Side-chain replacements in a nanobody against YgaV

The target is YgaV, a putative helix-turn-helix transcriptional regulator from Betaproteobacteria. Its site consists of helical surface and neighboring loops, with nonpolar side chains lying close to charged ones.

Target sequence: MSSMPQAEQLIEEPIDLDRVSRALQAMAHPLRLKILCMLGEAEEIHVQGIVNLVGSTQSNISQHLSSMREKGVLISRREANHIYYRISDRRTVDLIAMFRDVFCGFAD

Starting nanobody sequence: QLQLVESGGGLVQAGGSMRLSCAASGSIRDYIMGWHRQAPGKQRELVAAILKYFTNYDDSVKGRFTISRDNTKNTVYLQMNSLKVEDTAVYYCARSRPRSGEPDYWGQGTQVTVSS

Backbone model:
């Protein structure tokens, strides 16, 4: 149960460590982390913009994006013949920002 | 209408260096800025791109070219080192919205010629 000094809840749900582990595994890849950092900065990016800024092939980028969407890290929307990706949960955006501050906050 | 003006091109010997500049008439802060090039008889290709602190390069120029930006001057740079004859091309600056699949503004281009 939570031991946080700021809050005490009457009912606490158990932490699903398998779900947390799967979400972390979905993000634990250098290419995926670069994509997540960019989406945290730009909120929503066209898939071609991701390819242009990350490199790699569109096929490889699409596989990574699709995998993160299937794991619930990203959501997509289709508008005509264009696909856009964004991070599904605002708290994930905050988590990515914290990763940047801890590990990637140094000047370039 | 946003204008992009490239400068800094010219003739250079192989192995030399050159710095291109792209001055924008408006803000570039939140946009994907890119350098593209088109060699004679070839399609225009992306050489380098930058969004905030994120950069990417075509494999043929990685380690030799560096894209950078100065948001206070609304200017993007391409530092080109160890130039090769195959780098000869017209170089174009482009701006894209992150939500766009293609640039919404292009510069007029600047010729870079690398001689042996």
């Amino acid at each position: 149960m939570s031991s946080m000094p700021q809050a005490e809840q009457l009912i606490e749900e158990p932490i699903d460590l398998d779900r947390v582990s799967r979400a972390l595994q979905a993000m634990a890849h250098p290419l995926r982390l670069k994509i997540l950092c960019m989406l945290g900065e730009a909120e929503e990016i066209h898939v071609q913009g991701i390819v242009n800024l990350v490199g790699s092939t569109q096929s490889n980028i699409s596989q990574h994006l699709s995998s993160m969407r299937e794991k619930g890290v990203l959501i997509s929307r289709r508008e005509a013949n264009h696909i856009y990706y964004r991070i599904s949960d605002r708290r994930t955006v905050d988590l990515i920002a914290m990763f940047r501050d801890v590990f990637c906050g140094f000047a370039d | 209408q946003l204008q992009l003006v490239e400068s800094g091109g010219g003739l250079v010997q192989a192995g030399g260096s050159m710095r291109l500049s792209c001055a924008a008439s408006g803000s570039i802060r939140d946009y994907i800025m890119g350098w593209h090039r088109q060699a004679p008889g070839k399609q225009r290709e992306l050489v380098a791109a930058i969004l905030k602190y994120f950069t990417n390069y075509d494999d043929s120029v990685k380690g030799r070219f560096t894209i950078s930006r100065d948001n206070t001057k609304n200017t993007v740079y391409l530092q080109m080192n160890s130039l090769k004859v195959e780098d000869t091309a017209v170089y174009y600056c482009a701006r894209s919205r992150p939500r766009s699949g293609e640039p919404d503004y292009w510069g007029q281009g600047t010729q870079v010629t690398v001689s042996s």

Residues are numbered sequentially along each chain, without an antibody numbering scheme. All structures and binding effects here are computed rather than measured, so they may be mistaken.

At the start, binder I32 in CDR1 and L51 in CDR2 rest against target L53, and framework L46 meets target N52. Also in CDR2, K52 forms a salt bridge with target E41, F54 covers the helix around target M38, and N56 hydrogen-bonds to the backbone of target N52. CDR3 reaches target A42, E44 and H46. Each round makes replacements in the baseline, meaning the best nanobody so far.

1. What happens when CDR3 receives R99W, S100V and G101Y together? Computed binding goes down. Binder R99 had a salt bridge with target E44, while S100 and G101 only grazed target H46. The variant cannot be placed reliably on the target, so it is unclear whether lost charge, added bulk or a changed loop shape matters most. The start remains the baseline.

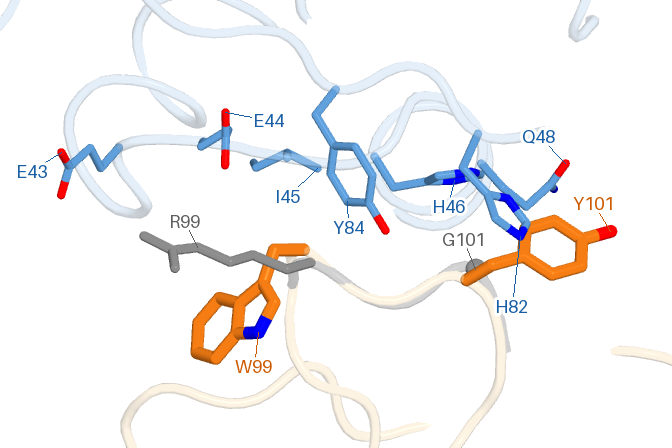
R99W and G101Y near target E44, H46, Q48 and Y84, with old side chains in gray, new ones in orange and target residues in blue. Throughout, dashed lines are the polar contacts of just the one model drawn; the text counts only contacts that most of the models share.

2. How does G101V fare alone? It scores below the baseline and is dropped. The glycine made only glancing contact with target H46 and Q48, and the valine variant has no dependable binding geometry. A branched side chain may be awkward at this point in CDR3, though no contacts confirm that.

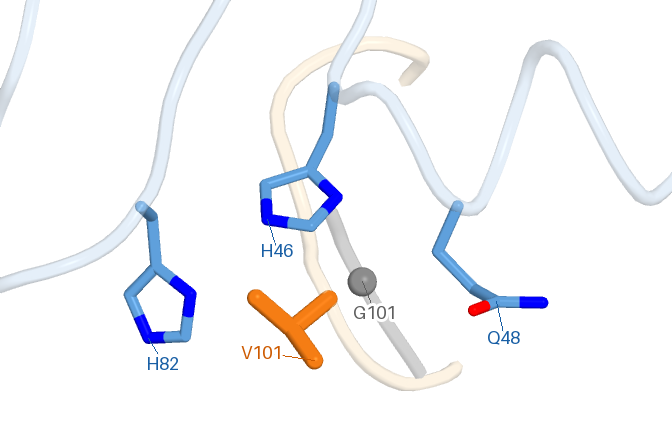
G101V beside target H46, Q48 and H82.

3. What does F54S do in CDR2? Predicted binding is about unchanged. The phenylalanine lay across target K34, C37, M38 and E41. Serine keeps the M38 contact and hydrogen-bonds to E41, as does the backbone of binder K52. The new polar contacts plausibly offset the lost packing. The baseline keeps F54.

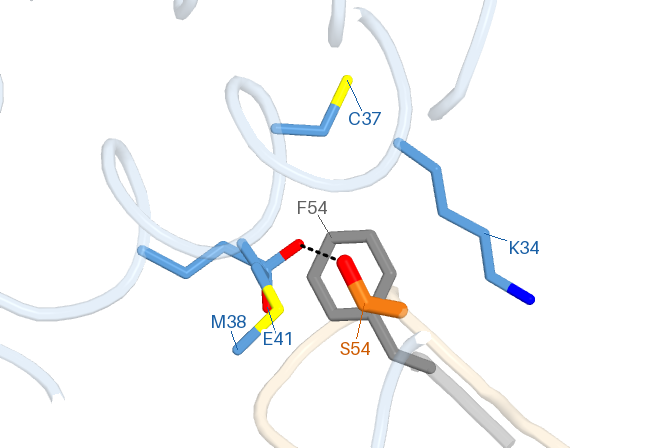
F54S against target K34, C37, M38 and E41.

4. And A49V, at the beginning of CDR2? This variant is expected to be a much stronger binder. Alanine scarcely reached target N52 and L53, whereas valine sits against L53, probably filling a nonpolar gap with its extra methyl groups. The backbones of binder K52 and F54 gain hydrogen bonds to target E41, and the backbone bond with target H46 passes from binder P98 to R99. Some packing on target E41 and A42 is lost. V49 is carried forward.

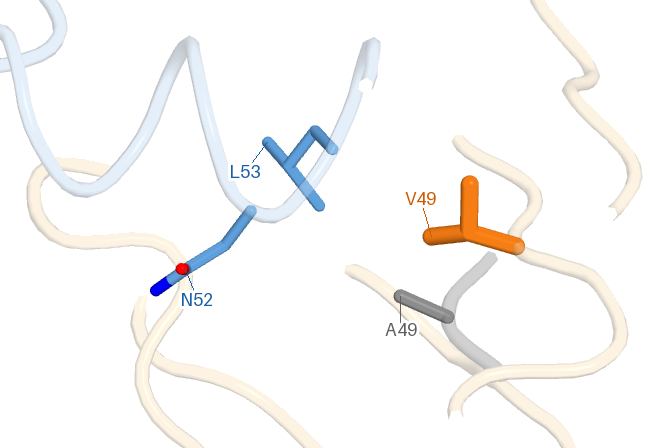
A49V next to target N52 and L53.

5. What follows from pairing F54L with S100G? The pair is predicted to destabilize the complex greatly. Leucine retains target C37 and M38 but loses K34 and the backbone bond to E41. Binder S100 had leaned on target H46 and shared a backbone hydrogen bond with target G49, while glycine merely brushes H46. The whole nanobody also shifts, and neither replacement can be blamed alone. Both are discarded.

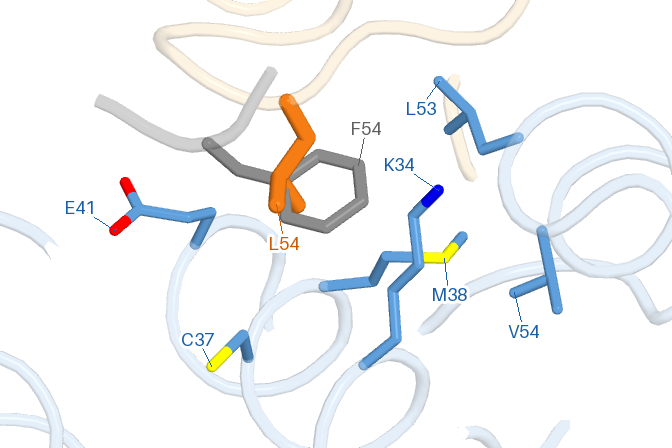
F54L among target K34, C37, M38 and E41.

6. How do Y53E, N56Y and R99N compare with the baseline? They score far below it, and no reliable complex emerges. In the baseline, binder Y53 contacts target E41, N56 hydrogen-bonds to target K34 and the backbone of L53 and V54, and R99 pairs with target E44 and E79. Glutamate could be repelled by E41, and tyrosine could crowd the space that asparagine fits, but this round cannot separate such effects.

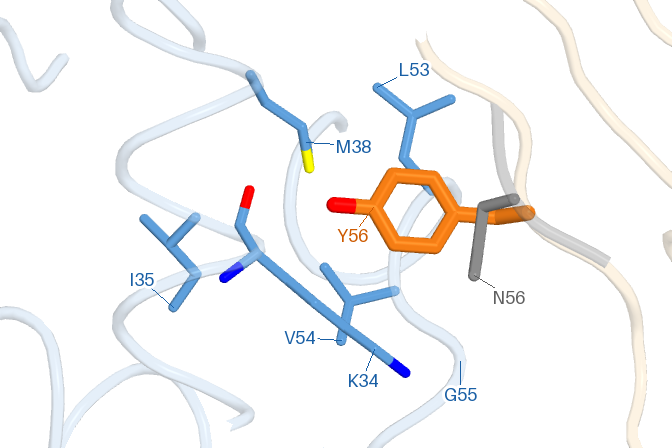
N56Y near target K34, L53, V54 and G55.

7. What about N56S, R99I and S100T? Computed binding falls sharply. Serine at binder position 56 still bonds to target K34 but no longer to the backbone of L53 and V54, perhaps because it is too short. Isoleucine keeps contact with target H46 and Y84 without arginine's salt bridges, and threonine loses the backbone bond to target G49. With losses at every replaced position, the cause stays open.

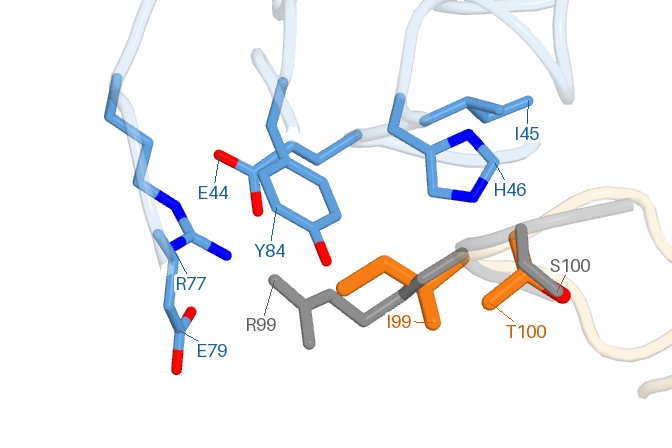
R99I and S100T with target E44, H46, E79 and Y84.

8. What is the effect of R99N by itself? It scores about level with the baseline, which keeps R99. Asparagine preserves the backbone bond with target H46 and the contact with Y84. The salt bridges to target E44 and E79 disappear, but so does a likely repulsion from target R77. The arginine's charge therefore seems to bring little net benefit, which points suspicion at the other replacements in round 6.

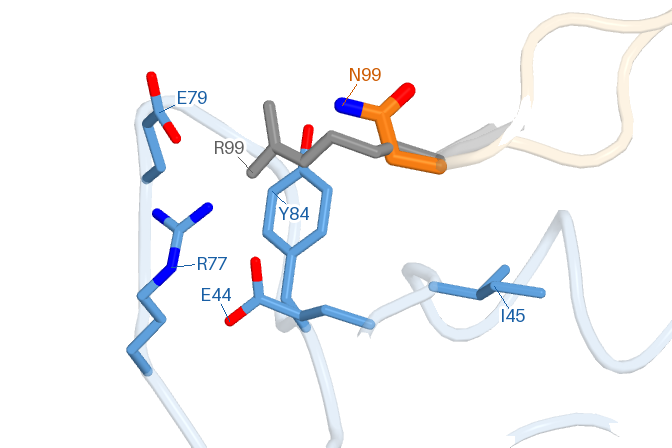
R99N amid target E44, R77, E79 and Y84.

9. Where does N56Y with R99F lead? It is predicted to impair binding severely. No trustworthy arrangement is found, so the fate of binder N56's hydrogen bonds and R99's contact with target Y84 cannot be traced. N56Y is shared with round 6, suggesting that a large ring fits poorly so near the target backbone, although R99F may contribute.

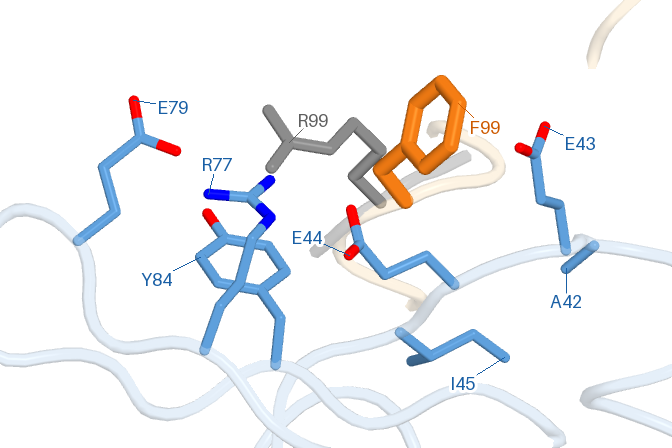
R99F near target E44, R77, E79 and Y84.

10. Suppose the replacements are Y53F, S100G and E102G: what then? A much weaker binder is expected. Phenylalanine keeps target E41 and additionally reaches target R100 and F106. In CDR3, however, neither new glycine holds a lasting contact, and binder R99 loses its bonds to target H46 and E79. Despite fresh contacts from binder P98 and G101, a run of glycines may leave the loop too flexible.

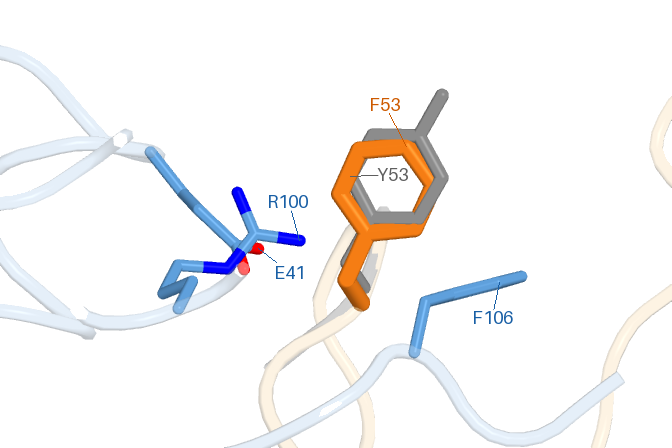
Y53F beside target E41, R100 and F106.

11. How does the complex respond to I32T, N56P and G101A? Computed binding drops steeply, leaving no credible docked structure. Threonine puts a polar group where binder I32 met target L53, and proline lacks the amide side chain of N56. Alanine replaces a glycine that only skimmed the target. Any of these could matter, and the baseline is still the A49V variant.

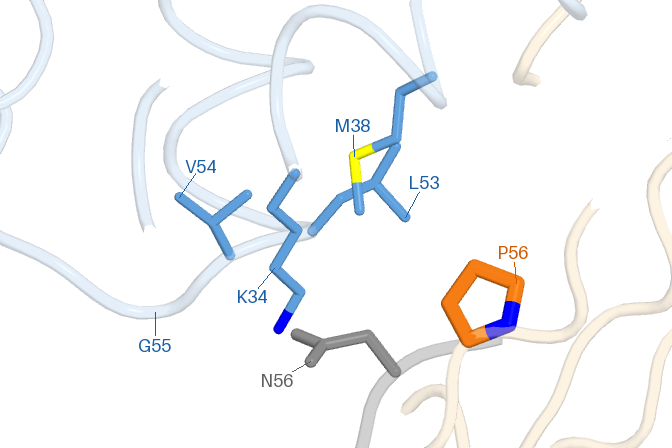
N56P near target K34, L53 and V54.

12. What comes of L51F, T55N and G101P? Together they are predicted to stabilize the complex. Binder L51 touched target E41, while phenylalanine spans target M38, E41, A42 and L53. Proline settles against target H46 and H82 and may also stiffen CDR3, whereas N55 hardly reaches the target. The nanobody shifts, giving up CDR2 backbone bonds to target E41. Broader packing plausibly outweighs that loss, though no replacement is isolated. All three enter the baseline.

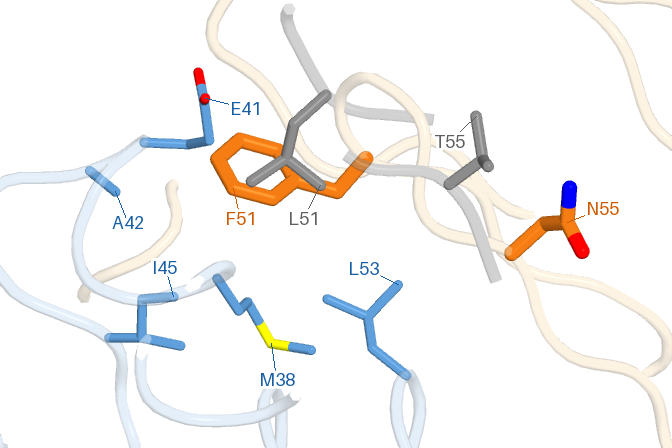
L51F and T55N with target M38, E41, A42 and L53.

13. Do I32V, F54Y and N55D change the ranking? The variant scores below the baseline and is set aside. Tyrosine keeps the old ring's contacts and adds a hydrogen bond to target R100, and the backbone of D55 bonds to target K34. Yet the shorter V32 nearly loses target L53, and binder V49 parts from target N52. The added hydrogen bonds apparently do not repay the thinner packing.

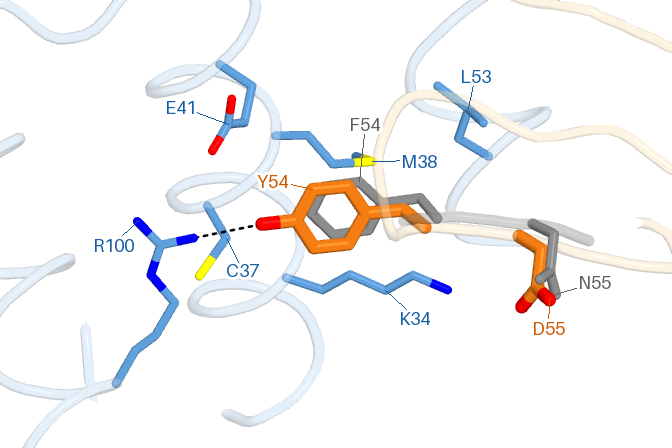
F54Y and N55D around target K34, C37, M38 and R100.

14. What is the result of N55T with R99D? The pair is predicted to improve binding and is carried forward. Threonine, the starting residue at binder position 55, makes only faint contact with target K34 and L53. Aspartate removes a positive charge near target R77, but it also gives up contact with target Y84 and turns the salt bridge with E44 into a meeting of like charges. The contacts do not explain this gain.

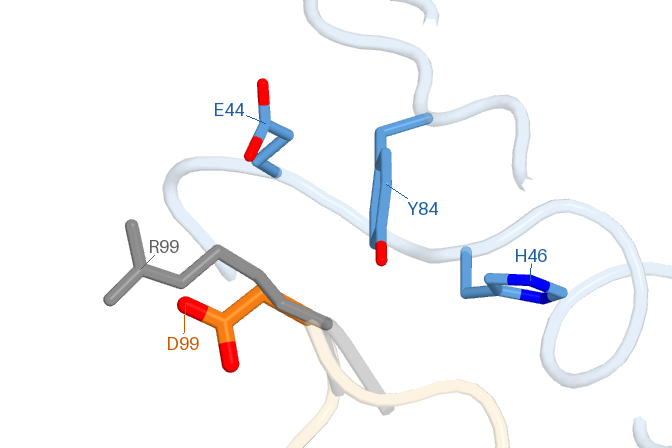
R99D beside target E44, H46 and Y84.

15. How do F51M, D99I and S100Y fare? They score far below the baseline, with no convincing placement on the target. Flexible methionine may fail to cover the patch between target M38 and L53 as binder F51 did. Isoleucine removes the charge near target E44, and tyrosine adds bulk where serine lightly met target H46 and Y84. Their separate effects are unknown.

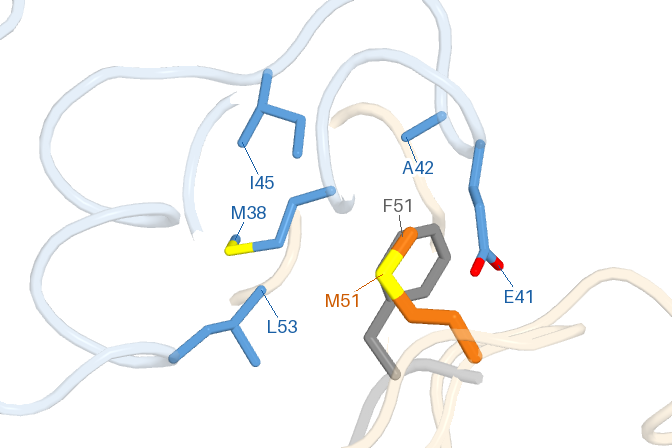
F51M among target M38, E41, A42 and L53.

16. What if Y53F accompanies D99Y? Computed binding goes down by a wide margin. Binder Y53 both touched and hydrogen-bonded to target E41 and R100, while phenylalanine retains only packing against R100. The new tyrosine at position 99 gains contact with target Y84. Losing the hydroxyl at position 53 is a plausible cost, though D99Y may share the blame.

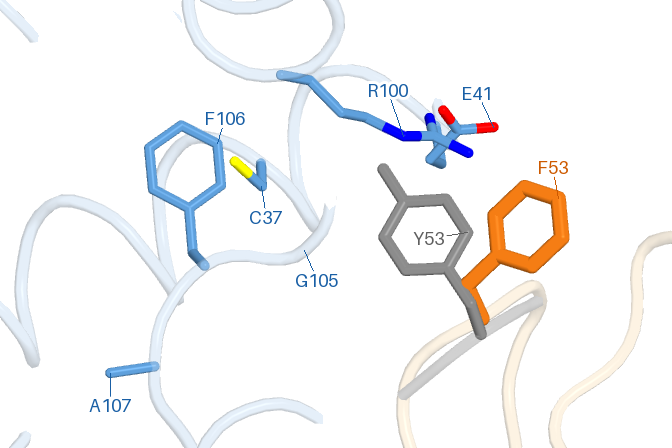
Y53F near target E41, R100 and F106.

17. What does V49Y do alone? It is predicted to destabilize the complex substantially. Valine rested on target N52 and L53, but tyrosine holds only N52, and binder F51 loses target M38. Read with round 4, this suggests a space of limited size that alanine underfills and tyrosine overfills. Valine stays.

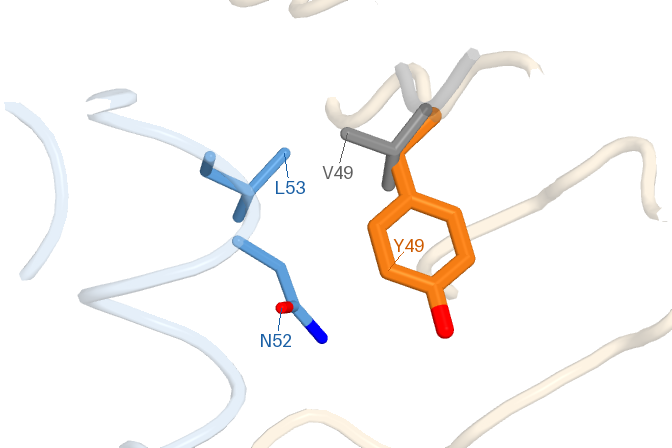
V49Y next to target N52 and L53.

18. How does D99F work out with P101G? The variant is expected to be a far weaker binder. Phenylalanine removes the negative charge beside target E44 and meets target Y84. Glycine, however, trades proline's packing against target H46 and H82 for fleeting contact with H46 and Q48. This fits a useful role for binder P101 without isolating it.

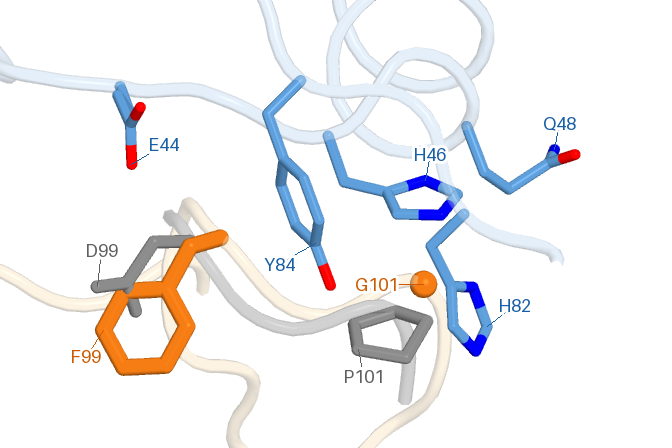
D99F and P101G with target E44, H46, H82 and Y84.

19. And I32Y combined with Y53L? These are predicted to impair binding greatly, so the baseline stands. Tyrosine at position 32 keeps target L53 and bonds to the backbone of target G49. Leucine at position 53 has no stable partner, forfeiting the hydrogen bonds to target E41 and R100. Binder F54 gains target L53, but F51 loses M38. The losses in CDR2 seem to outweigh the gains.

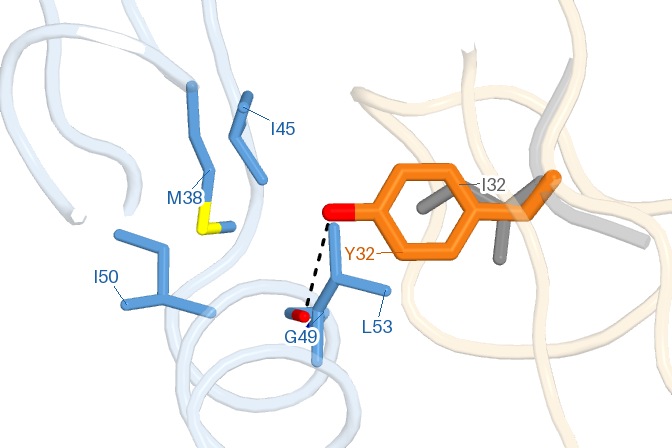
I32Y near target M38, G49 and L53.

The best design is the baseline from round 14. It carries A49V, L51F, R99D and G101P, has a confidently modelled interface, and is expected to be a much stronger binder than the start.

Final nanobody sequence: QLQLVESGGGLVQAGGSMRLSCAASGSIRDYIMGWHRQAPGKQRELVAVIFKYFTNYDDSVKGRFTISRDNTKNTVYLQMNSLKVEDTAVYYCARSRPDSPEPDYWGQGTQVTVSS

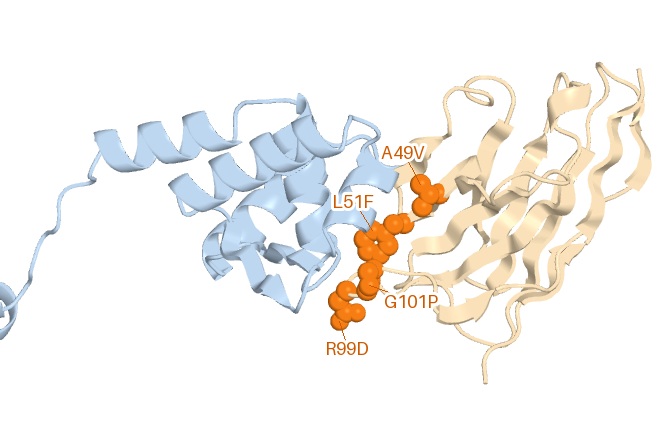
The whole final complex, with the target in pale blue, the binder in pale orange and side chains that differ from the start as orange spheres.

The predictions favor well-fitted nonpolar packing around target L53 and M38. The clearest evidence is at binder position 49, where valine scores far above alanine and tyrosine. Combined replacements also support isoleucine at 32, phenylalanine at 51 and proline at 101, the last lying against target H46 and H82. Around this packing, they favor binder Y53 for hydrogen bonds to target E41 and R100, and N56 for bonding to the target backbone.

Other binder positions allow some choice. Position 54 tolerates serine in the starting design, and position 99 needs no salt bridge: asparagine matches arginine, and aspartate appears in the best design. The predictions argue against a large ring at 49 and valine at 101. Less certainly, because these changes came only in combinations, they also disfavor replacing Y53 or N56, adding glycines to CDR3, and placing bulky nonpolar or aromatic side chains at 99.